The starting design is a 116-residue nanobody modelled against the DotD protein of Paracidovorax wautersii. All structures and effects on binding described here come from prediction, and none from laboratory measurement.

Target sequence: MSDEQAVPATARIDIDYVGPVENATRLLSRRLGWDFNVAGKKRSEVIVSLRHEQQDSVTILRDIGTQCGQRCDVHVEVVEGGKSSVALSYRD

Starting nanobody: EVQLVESGGGLVQAGGSLRLSCAASGSISSYKGMGWYRQAPGKQRVVVASISSSGNIYYSNSVKGRFTISRDNAKNTVYLQMNSLKPEDTAVYYCWLLTKSSSSYWGQGTQVTVSS

Structure prediction before any mutation:
């Protein structure tokens, strides 16, 4: 597995993952070559289940945010020609 | 509706091995994944390993290469083979199951104590 080359946000990827939200979000950010930040106080592990075929990374990140519910938020900032980023923010 | 029963915990010297088992019973028509988390005294719970219903696996960095998760679909049982145990692995280990509707279940836990 090589992550030396970032993929564009519009690239379609396959993912099948059940596990911590932070790991999932970090892995996607790493594949995109985007900055990744975590904020807020984690109260407990948040488990997400991702099963996507030929799906763009931003849609997958939005799915993560939906699965967070009231426990966390995923904020995506796409900057064309600059450094895009993802922030995972725990609530409460 | 779903019950999870862990077994296999105990006291072991550093460098030793243990194998945890978790049998799931009840109304399990489908699920998204199963796994293990652990909690040491005074620390937050952390997921150590998980396996999706299609068999994809996650390990935390602290256990990768030392622990192996596996599943017996016929028995609705998940296992955690723990090799090269360190005192830092001392914790209560809990099995968990995530249903298709995103409901979480977990067992009562099994104590693992690794002595130096």
């Amino acid at each position: 597995m090589s992550d030396e080359q970032a993929v564009p946000a519009t690239a379609r990827i396959d993912i099948d993952y059940v596990g911590p939200v932070e790991n999932a979000t970090r892995l996607l950010s790493r594949r995109l070559g985007w900055d990744f930040n975590v904020a807020g106080k984690k109260r407990s592990e948040v488990i997400v289940s991702l099963r996507h075929e030929q799906q763009d990374s931003v849609t997958i990140l939005r799915d993560i945010g939906t699965q967070c519910g009231q426990r966390c938020d995923v904020h995506v900032e796409v900057v064309e020609g600059g450094k895009s980023s993802v922030a995972l923010s725990y609530r409460d | 509706e779903v019950q999870l029963v862990e077994s296999g915990g105990g006291l072991v010297q550093a460098g030793g091995s243990l194998r945890l088992s978790c049998a799931a019973s009840g109304s399990i028509s489908s699920y998204k994944g199963m796994g293990w988390y652990r909690q040491a005294p005074g620390k937050q719970r952390v997921v150590v390993a998980s396996i999706s219903s299609s068999g994809n696996i996650y390990y935390s960095n602290s256990v990768k290469g030392r622990f192996t998760i596996s599943r017996d679909n016929a028995k609705n049982t998940v296992y955690l083979q723990m090799n090269s145990l360190k005192p830092e692995d001392t914790a209560v280990y809990y099995c968990w199951l995530l249903t298709k509707s995103s409901s979480s279940y977990w067992g009562q836990g099994t104590q693992v104590t690794v002595s130096s």

Residues are numbered sequentially along each chain, not by an antibody scheme. The binder's CDR2 lies along a target strand: Ser50 hydrogen-bonds to the backbone of Val18, Ser52, Ser54 and Asn56 to Asp16, and Ser53 to Arg51 on another strand. Binder Tyr58 rests on target Tyr17, Pro20 and Asn23. In CDR1, Lys32 meets target Ser49, and in CDR3, Trp96 covers target Val18 and Ile47. From the framework, Val47 lies against target Pro20, Glu45 and Ile47, while Gln44 bonds to the backbone of target Lys42.

Each round alters the best design so far, called the template, and is compared with it.

## Round 1: L98D

When L98D is applied, contact with the target should weaken sharply. Leu98, in CDR3, only grazes target Ile47 and Ser49, yet with aspartate there the model finds no reliable pose. A charge beside the nonpolar Ile47 probably sheds water without gaining a partner. Leucine stays.

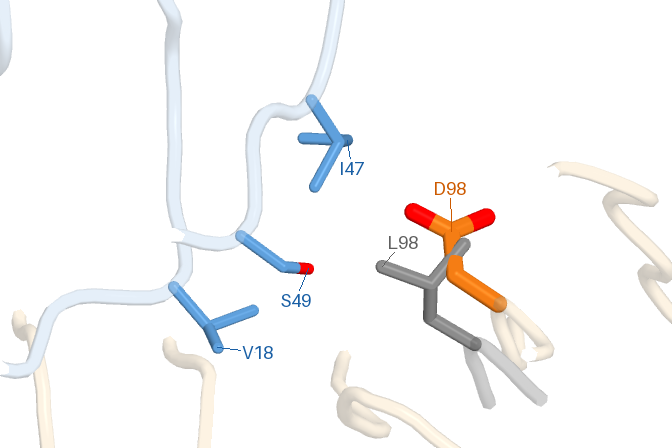
L98D near target Val18, Ile47 and Ser49, with the old side chain in gray, the new one in orange and target residues in blue. Only one of the repeated predictions is pictured each time, with dashes for its possible hydrogen bonds; only those that persist from model to model count as bonds in the text.

## Round 2: Y58R

Predicted binding strength for the Y58R variant seems far lower than for the template. The tyrosine ring lies against target Tyr17, Pro20 and Asn23, whereas the arginine variant cannot be placed with confidence. A flexible, charged chain is presumably a poor replacement for a flat ring against proline.

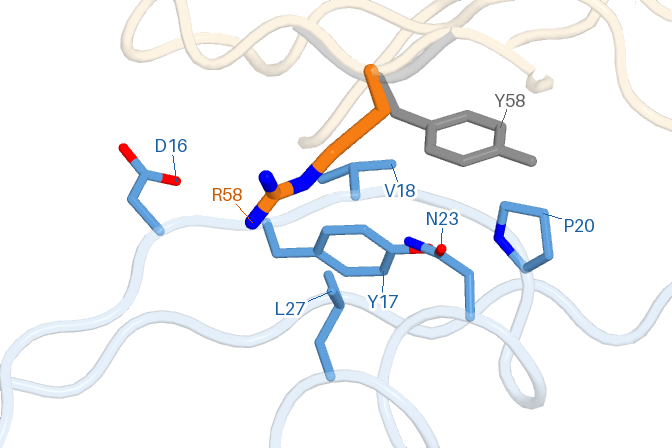
Y58R laid onto the earlier design's pose, near target Tyr17, Pro20 and Asn23.

## Round 3: L98Y

What L98Y does, in the model, is reduce binding. Tyrosine makes fuller contact with target Ile47 and Ser49 than leucine does and adds a hydrogen bond to Gln67, on a helix. These apparent gains do not explain the decline, and they show that added contact need not improve a design.

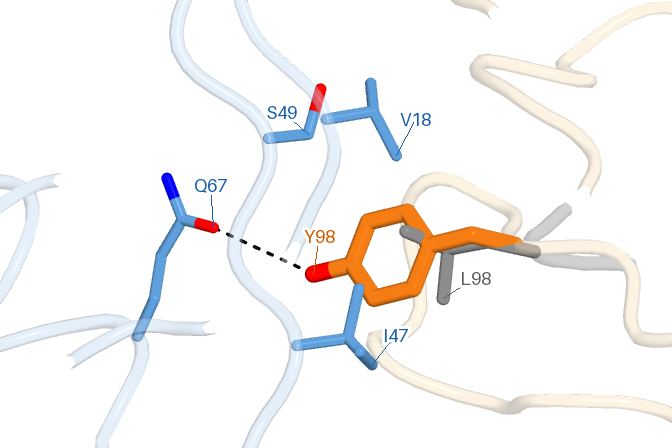
L98Y beside target Ile47, Ser49 and Gln67.

## Round 4: S53H/Y58F

As a result of S53H/Y58F, predicted affinity decreases, and the binding mode becomes uncertain. Histidine replaces the small hydroxyl that bonds to target Arg51, while phenylalanine keeps the ring at position 58 but lacks its hydroxyl. Either could be responsible, so the template retains both Ser53 and Tyr58.

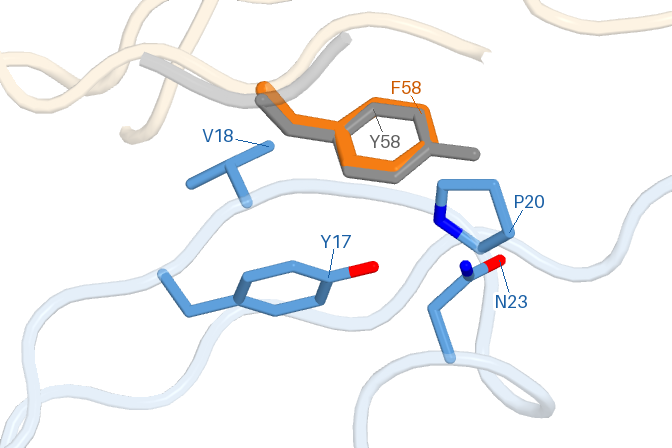
Y58F with target Tyr17, Val18, Pro20 and Asn23.

## Round 5: S50Y/L98F

For the S50Y/L98F variant, the computed strength of binding shrinks greatly, and no dependable complex emerges. Ser50 sits close enough to bond to the backbone of target Val18, a position that may leave no room for a ring. Phenylalanine adds bulk near target Ile47 at the same time, so the cause remains ambiguous.

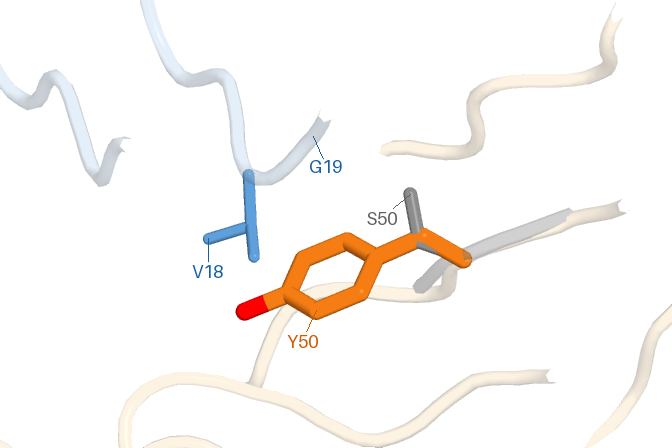
S50Y placed in the earlier design's pose, beside target Val18 and Gly19.

## Round 6: S50R/S54D

The predicted outcome of S50R/S54D is a strongly destabilized complex with no well-defined pose. Both serines hydrogen-bond to the target, Ser50 to the Val18 backbone and Ser54 to Asp16. Arginine may crowd the strand, and aspartate would bring like charges together. Neither is tested alone, and neither is kept.

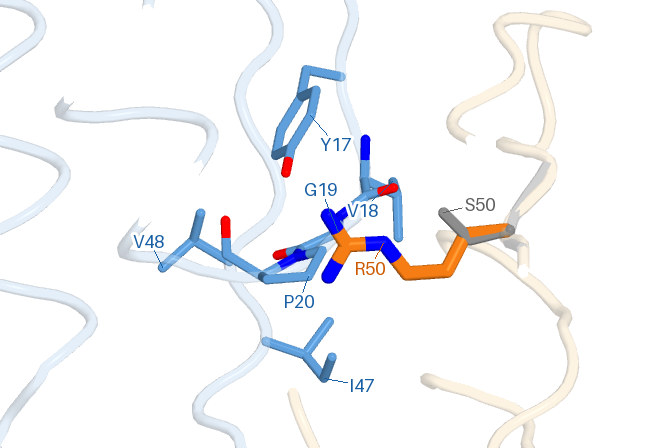
S50R overlaid on the earlier design's pose, near target Val18, Gly19, Pro20 and Ile47.

## Round 7: Y58N

With Y58N applied, contact with the target should become much weaker. Asparagine offers hydrogen bonding but little surface to lay against target Tyr17, Pro20 and Asn23, and the model no longer settles on an arrangement. Taken with Y58R, this suggests that polarity cannot replace the shape of tyrosine.

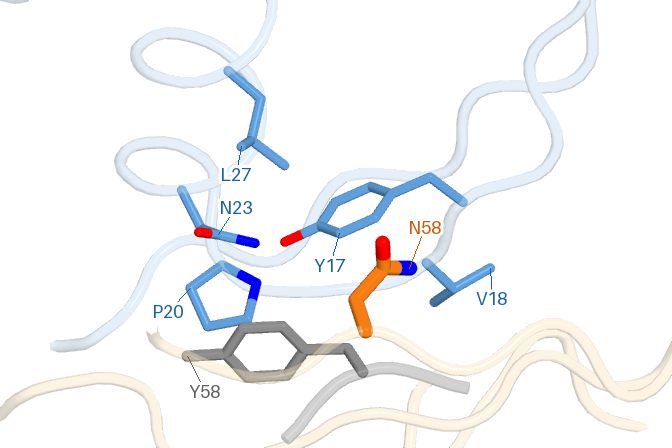
Y58N near target Tyr17, Pro20 and Asn23.

## Round 8: K32L

Modelled binding for K32L appears much weaker than for the template. Lys32 simply leans on target Ser49, but leucine leaves the complex without a credible pose. The lysine's reach or charge may matter on this polar surface, although so modest a contact hardly accounts for the size of the loss.

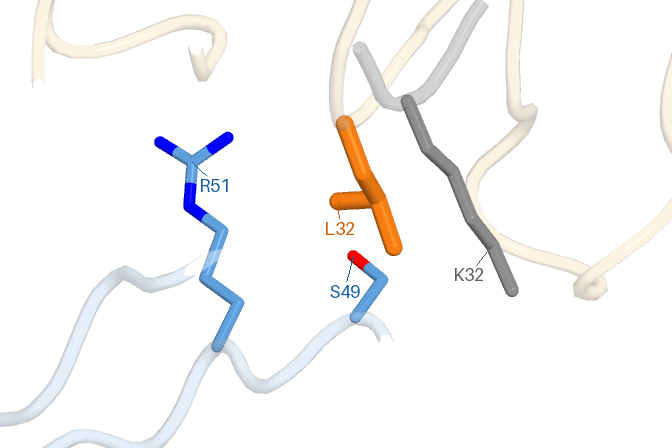
K32L with target Ser49 and Arg51.

## Round 9: K32R/L98E

The expected effect of K32R/L98E is to reduce binding severely, and the nanobody's placement is again unresolved. Arginine preserves the positive charge beside target Ser49, while glutamate puts an acid where leucine brushes Ile47. The resemblance to L98D casts suspicion on glutamate, without clearing arginine.

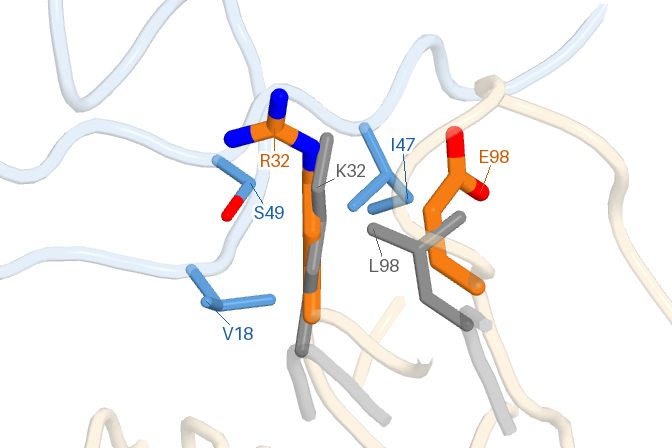
K32R/L98E near target Val18, Ile47 and Ser49.

## Round 10: Y58L/L98R

As a result of Y58L/L98R, computed affinity falls steeply, with no trustworthy pose. Leucine removes the aromatic face that covers target Pro20, and arginine introduces a charge near Ile47. Both positions have already proved sensitive to single substitutions, so either could suffice. The template remains the starting design.

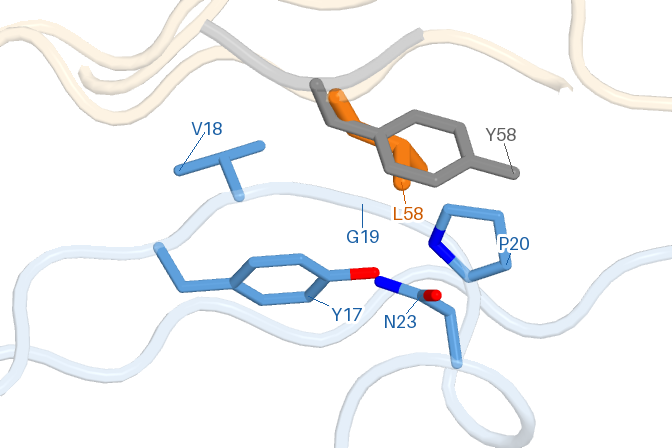
Y58L laid onto the earlier design's pose, near target Tyr17, Pro20 and Asn23.

## Round 11: K32L/S52I

For K32L/S52I, the predicted strength of binding drops greatly, and docking is unreliable. Ser52 bonds to target Asp16 and touches Val18, and isoleucine cannot supply that hydrogen bond. Since K32L is highly damaging by itself, however, this pair reveals little about position 52.

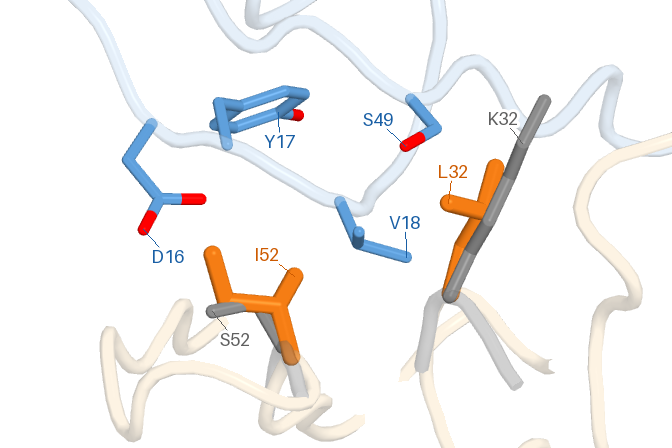
S52I and K32L in the earlier design's pose, with target Asp16, Val18 and Ser49.

## Round 12: S54I/S102R

The modelled outcome of S54I/S102R is a more stable complex. Ile54 gives up the serine's hydrogen bond to target Asp16 and instead nestles against Asp16 and Arg51, whose side chains offer carbon surface as well as charge. In CDR3, Ser102 has no consistent contact, whereas the longer Arg102 reaches target Gln67, lying against it and hydrogen-bonding to it. Either change may supply the gain, and both enter the template.

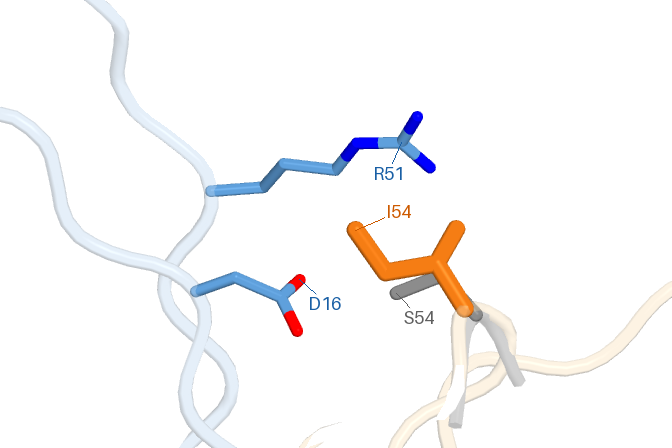
S54I beside target Asp16 and Arg51.

## Round 13: I54L/N56L

When I54L/N56L is applied, contact with the target should weaken greatly, and no convincing pose remains. Leucine at position 54 changes the branching of the side chain against target Asp16 and Arg51. At position 56 it removes a hydrogen bond to Asp16. Depriving that carboxylate of a polar partner is a plausible cause, though not an isolated one.

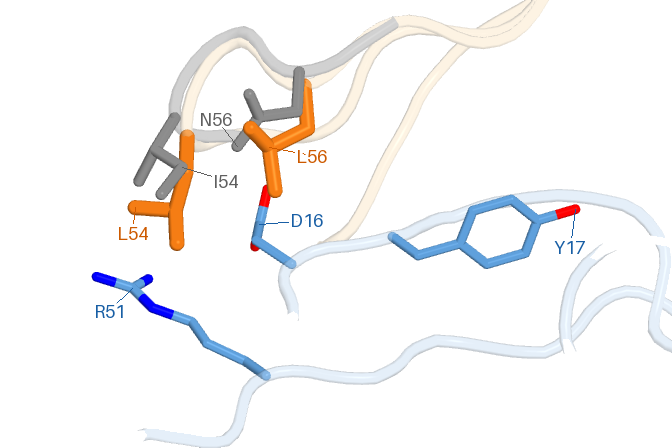
N56L and I54L superimposed on the earlier design's pose, near target Asp16, Tyr17 and Arg51.

## Round 14: N56R/Y58L

Predicted binding strength for N56R/Y58L seems far below that of the template, and the pose is indeterminate. Arginine could in principle pair with target Asp16, but may be too long for the space asparagine occupies. The simultaneous loss of the Tyr58 ring from target Pro20 prevents a separate verdict on it.

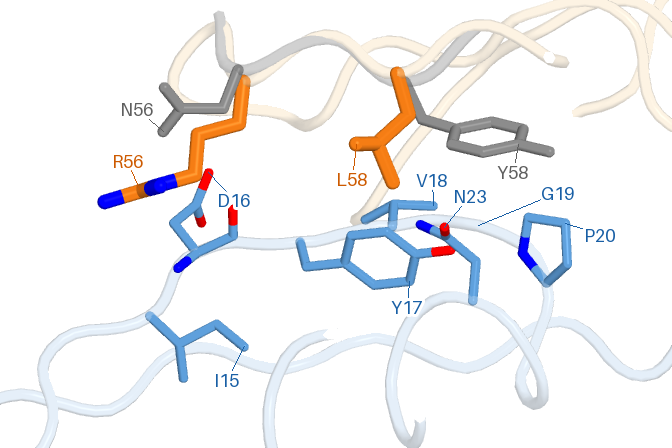
Y58L and N56R laid onto the earlier design's pose, along the target from Ile15 to Pro20 and near Asn23.

## Round 15: N56S

What N56S does, according to the prediction, is boost binding. Like asparagine, serine touches target Asp16 and hydrogen-bonds to it, but it also bonds to that residue's backbone. Binder Ser53 regains its bond to target Arg51 as well. The shorter polar side chain probably lets CDR2 sit more snugly on the strand. Ser56 joins the template.

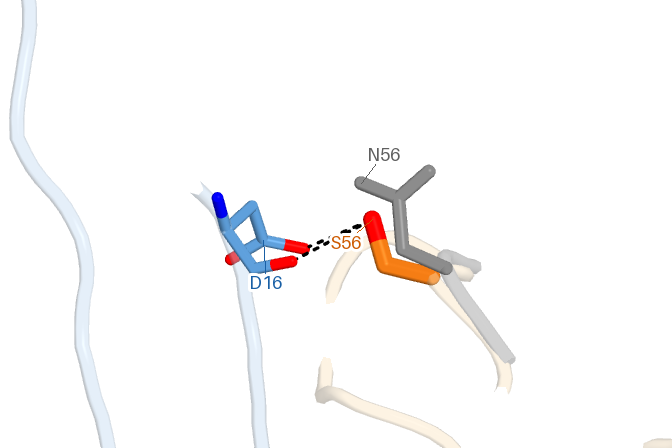
N56S beside target Asp16.

## Round 16: S52T

As a result of S52T, expected affinity decreases sharply. Threonine keeps the hydrogen bond to target Asp16 and the contact with Val18, and additionally presses on Asp16 and Tyr17. Meanwhile, binder Ser56 loses its bond to the Asp16 backbone. The extra methyl group may wedge a tightly fitted loop away from the strand, and Ser52 is retained.

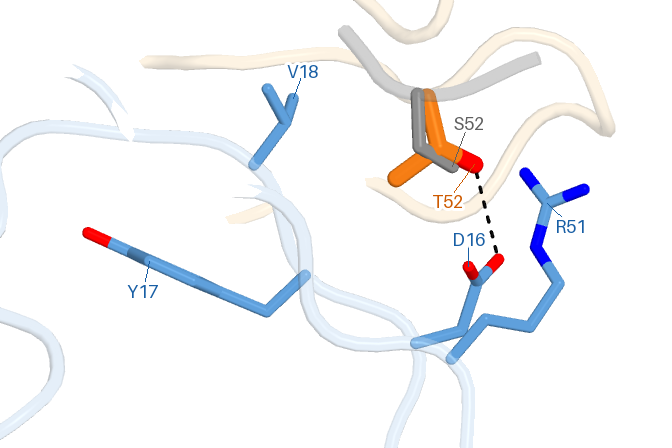
S52T with target Asp16, Tyr17, Val18 and Arg51.

## Round 17: S50T/I54Y

For the S50T/I54Y variant, the predicted strength of binding grows. Thr50 preserves the bond to the backbone of target Val18, so a methyl group is evidently tolerated here. Tyr54 contacts target Asp16 and Arg51, as isoleucine does, and its ring may suit the flat, charged end of the arginine. The backbone of binder Ser56 gains a bond to Asp16, while the bonds from binder Gln44 to the target Lys42 backbone and from binder Ser53 to target Arg51 disappear. The contributions cannot be separated, and both substitutions are kept.

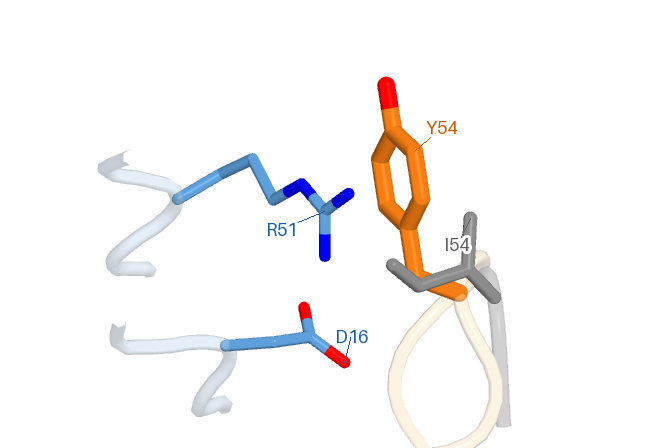
I54Y beside target Asp16 and Arg51.

## The resulting design and its interface

The best design overall carries S50T/S54Y/N56S/S102R. It has a confidently modelled interface and is predicted to bind far better than the starting nanobody.

Final nanobody: EVQLVESGGGLVQAGGSLRLSCAASGSISSYKGMGWYRQAPGKQRVVVATISSYGSIYYSNSVKGRFTISRDNAKNTVYLQMNSLKPEDTAVYYCWLLTKSRSSYWGQGTQVTVSS

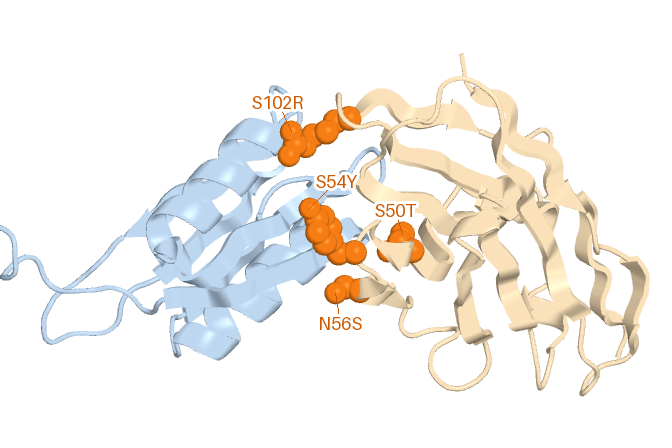
The final complex, with the target in pale blue, the binder in pale orange and side chains that differ from the start as orange spheres.

The predictions favor a close fit between CDR2 and the target strand from Asp16 to Pro20, with small hydroxyl side chains where the approach is tightest: serine or threonine at binder position 50 for the Val18 backbone, and serine at 52 and 56 for Asp16. Position 54 accommodates a larger, uncharged residue, here tyrosine, across target Asp16 and Arg51. Tyr58 is preferred to every alternative tried against target Tyr17, Pro20 and Asn23.

Around this core, binder Trp96, Val47 and Tyr37 cover the target surface formed by Val18, Pro20, Glu45 and Ile47, and Gln44 bonds to the backbone of target Arg43, though none of these binder positions is varied. Arg102, introduced only as part of a pair, has the length and hydrogen-bond donors to reach target Ser49 and Gln67. Lys32 and Leu98 are best left in place despite their light contacts.

The predictions disfavor added bulk at position 52, loss of the ring at 58, leucine at 32, and aspartate or tyrosine at 98. Less certainly, since the evidence comes from paired substitutions, they also argue against large side chains at 50 and 56 and an acid at 54, next to the target's Asp16.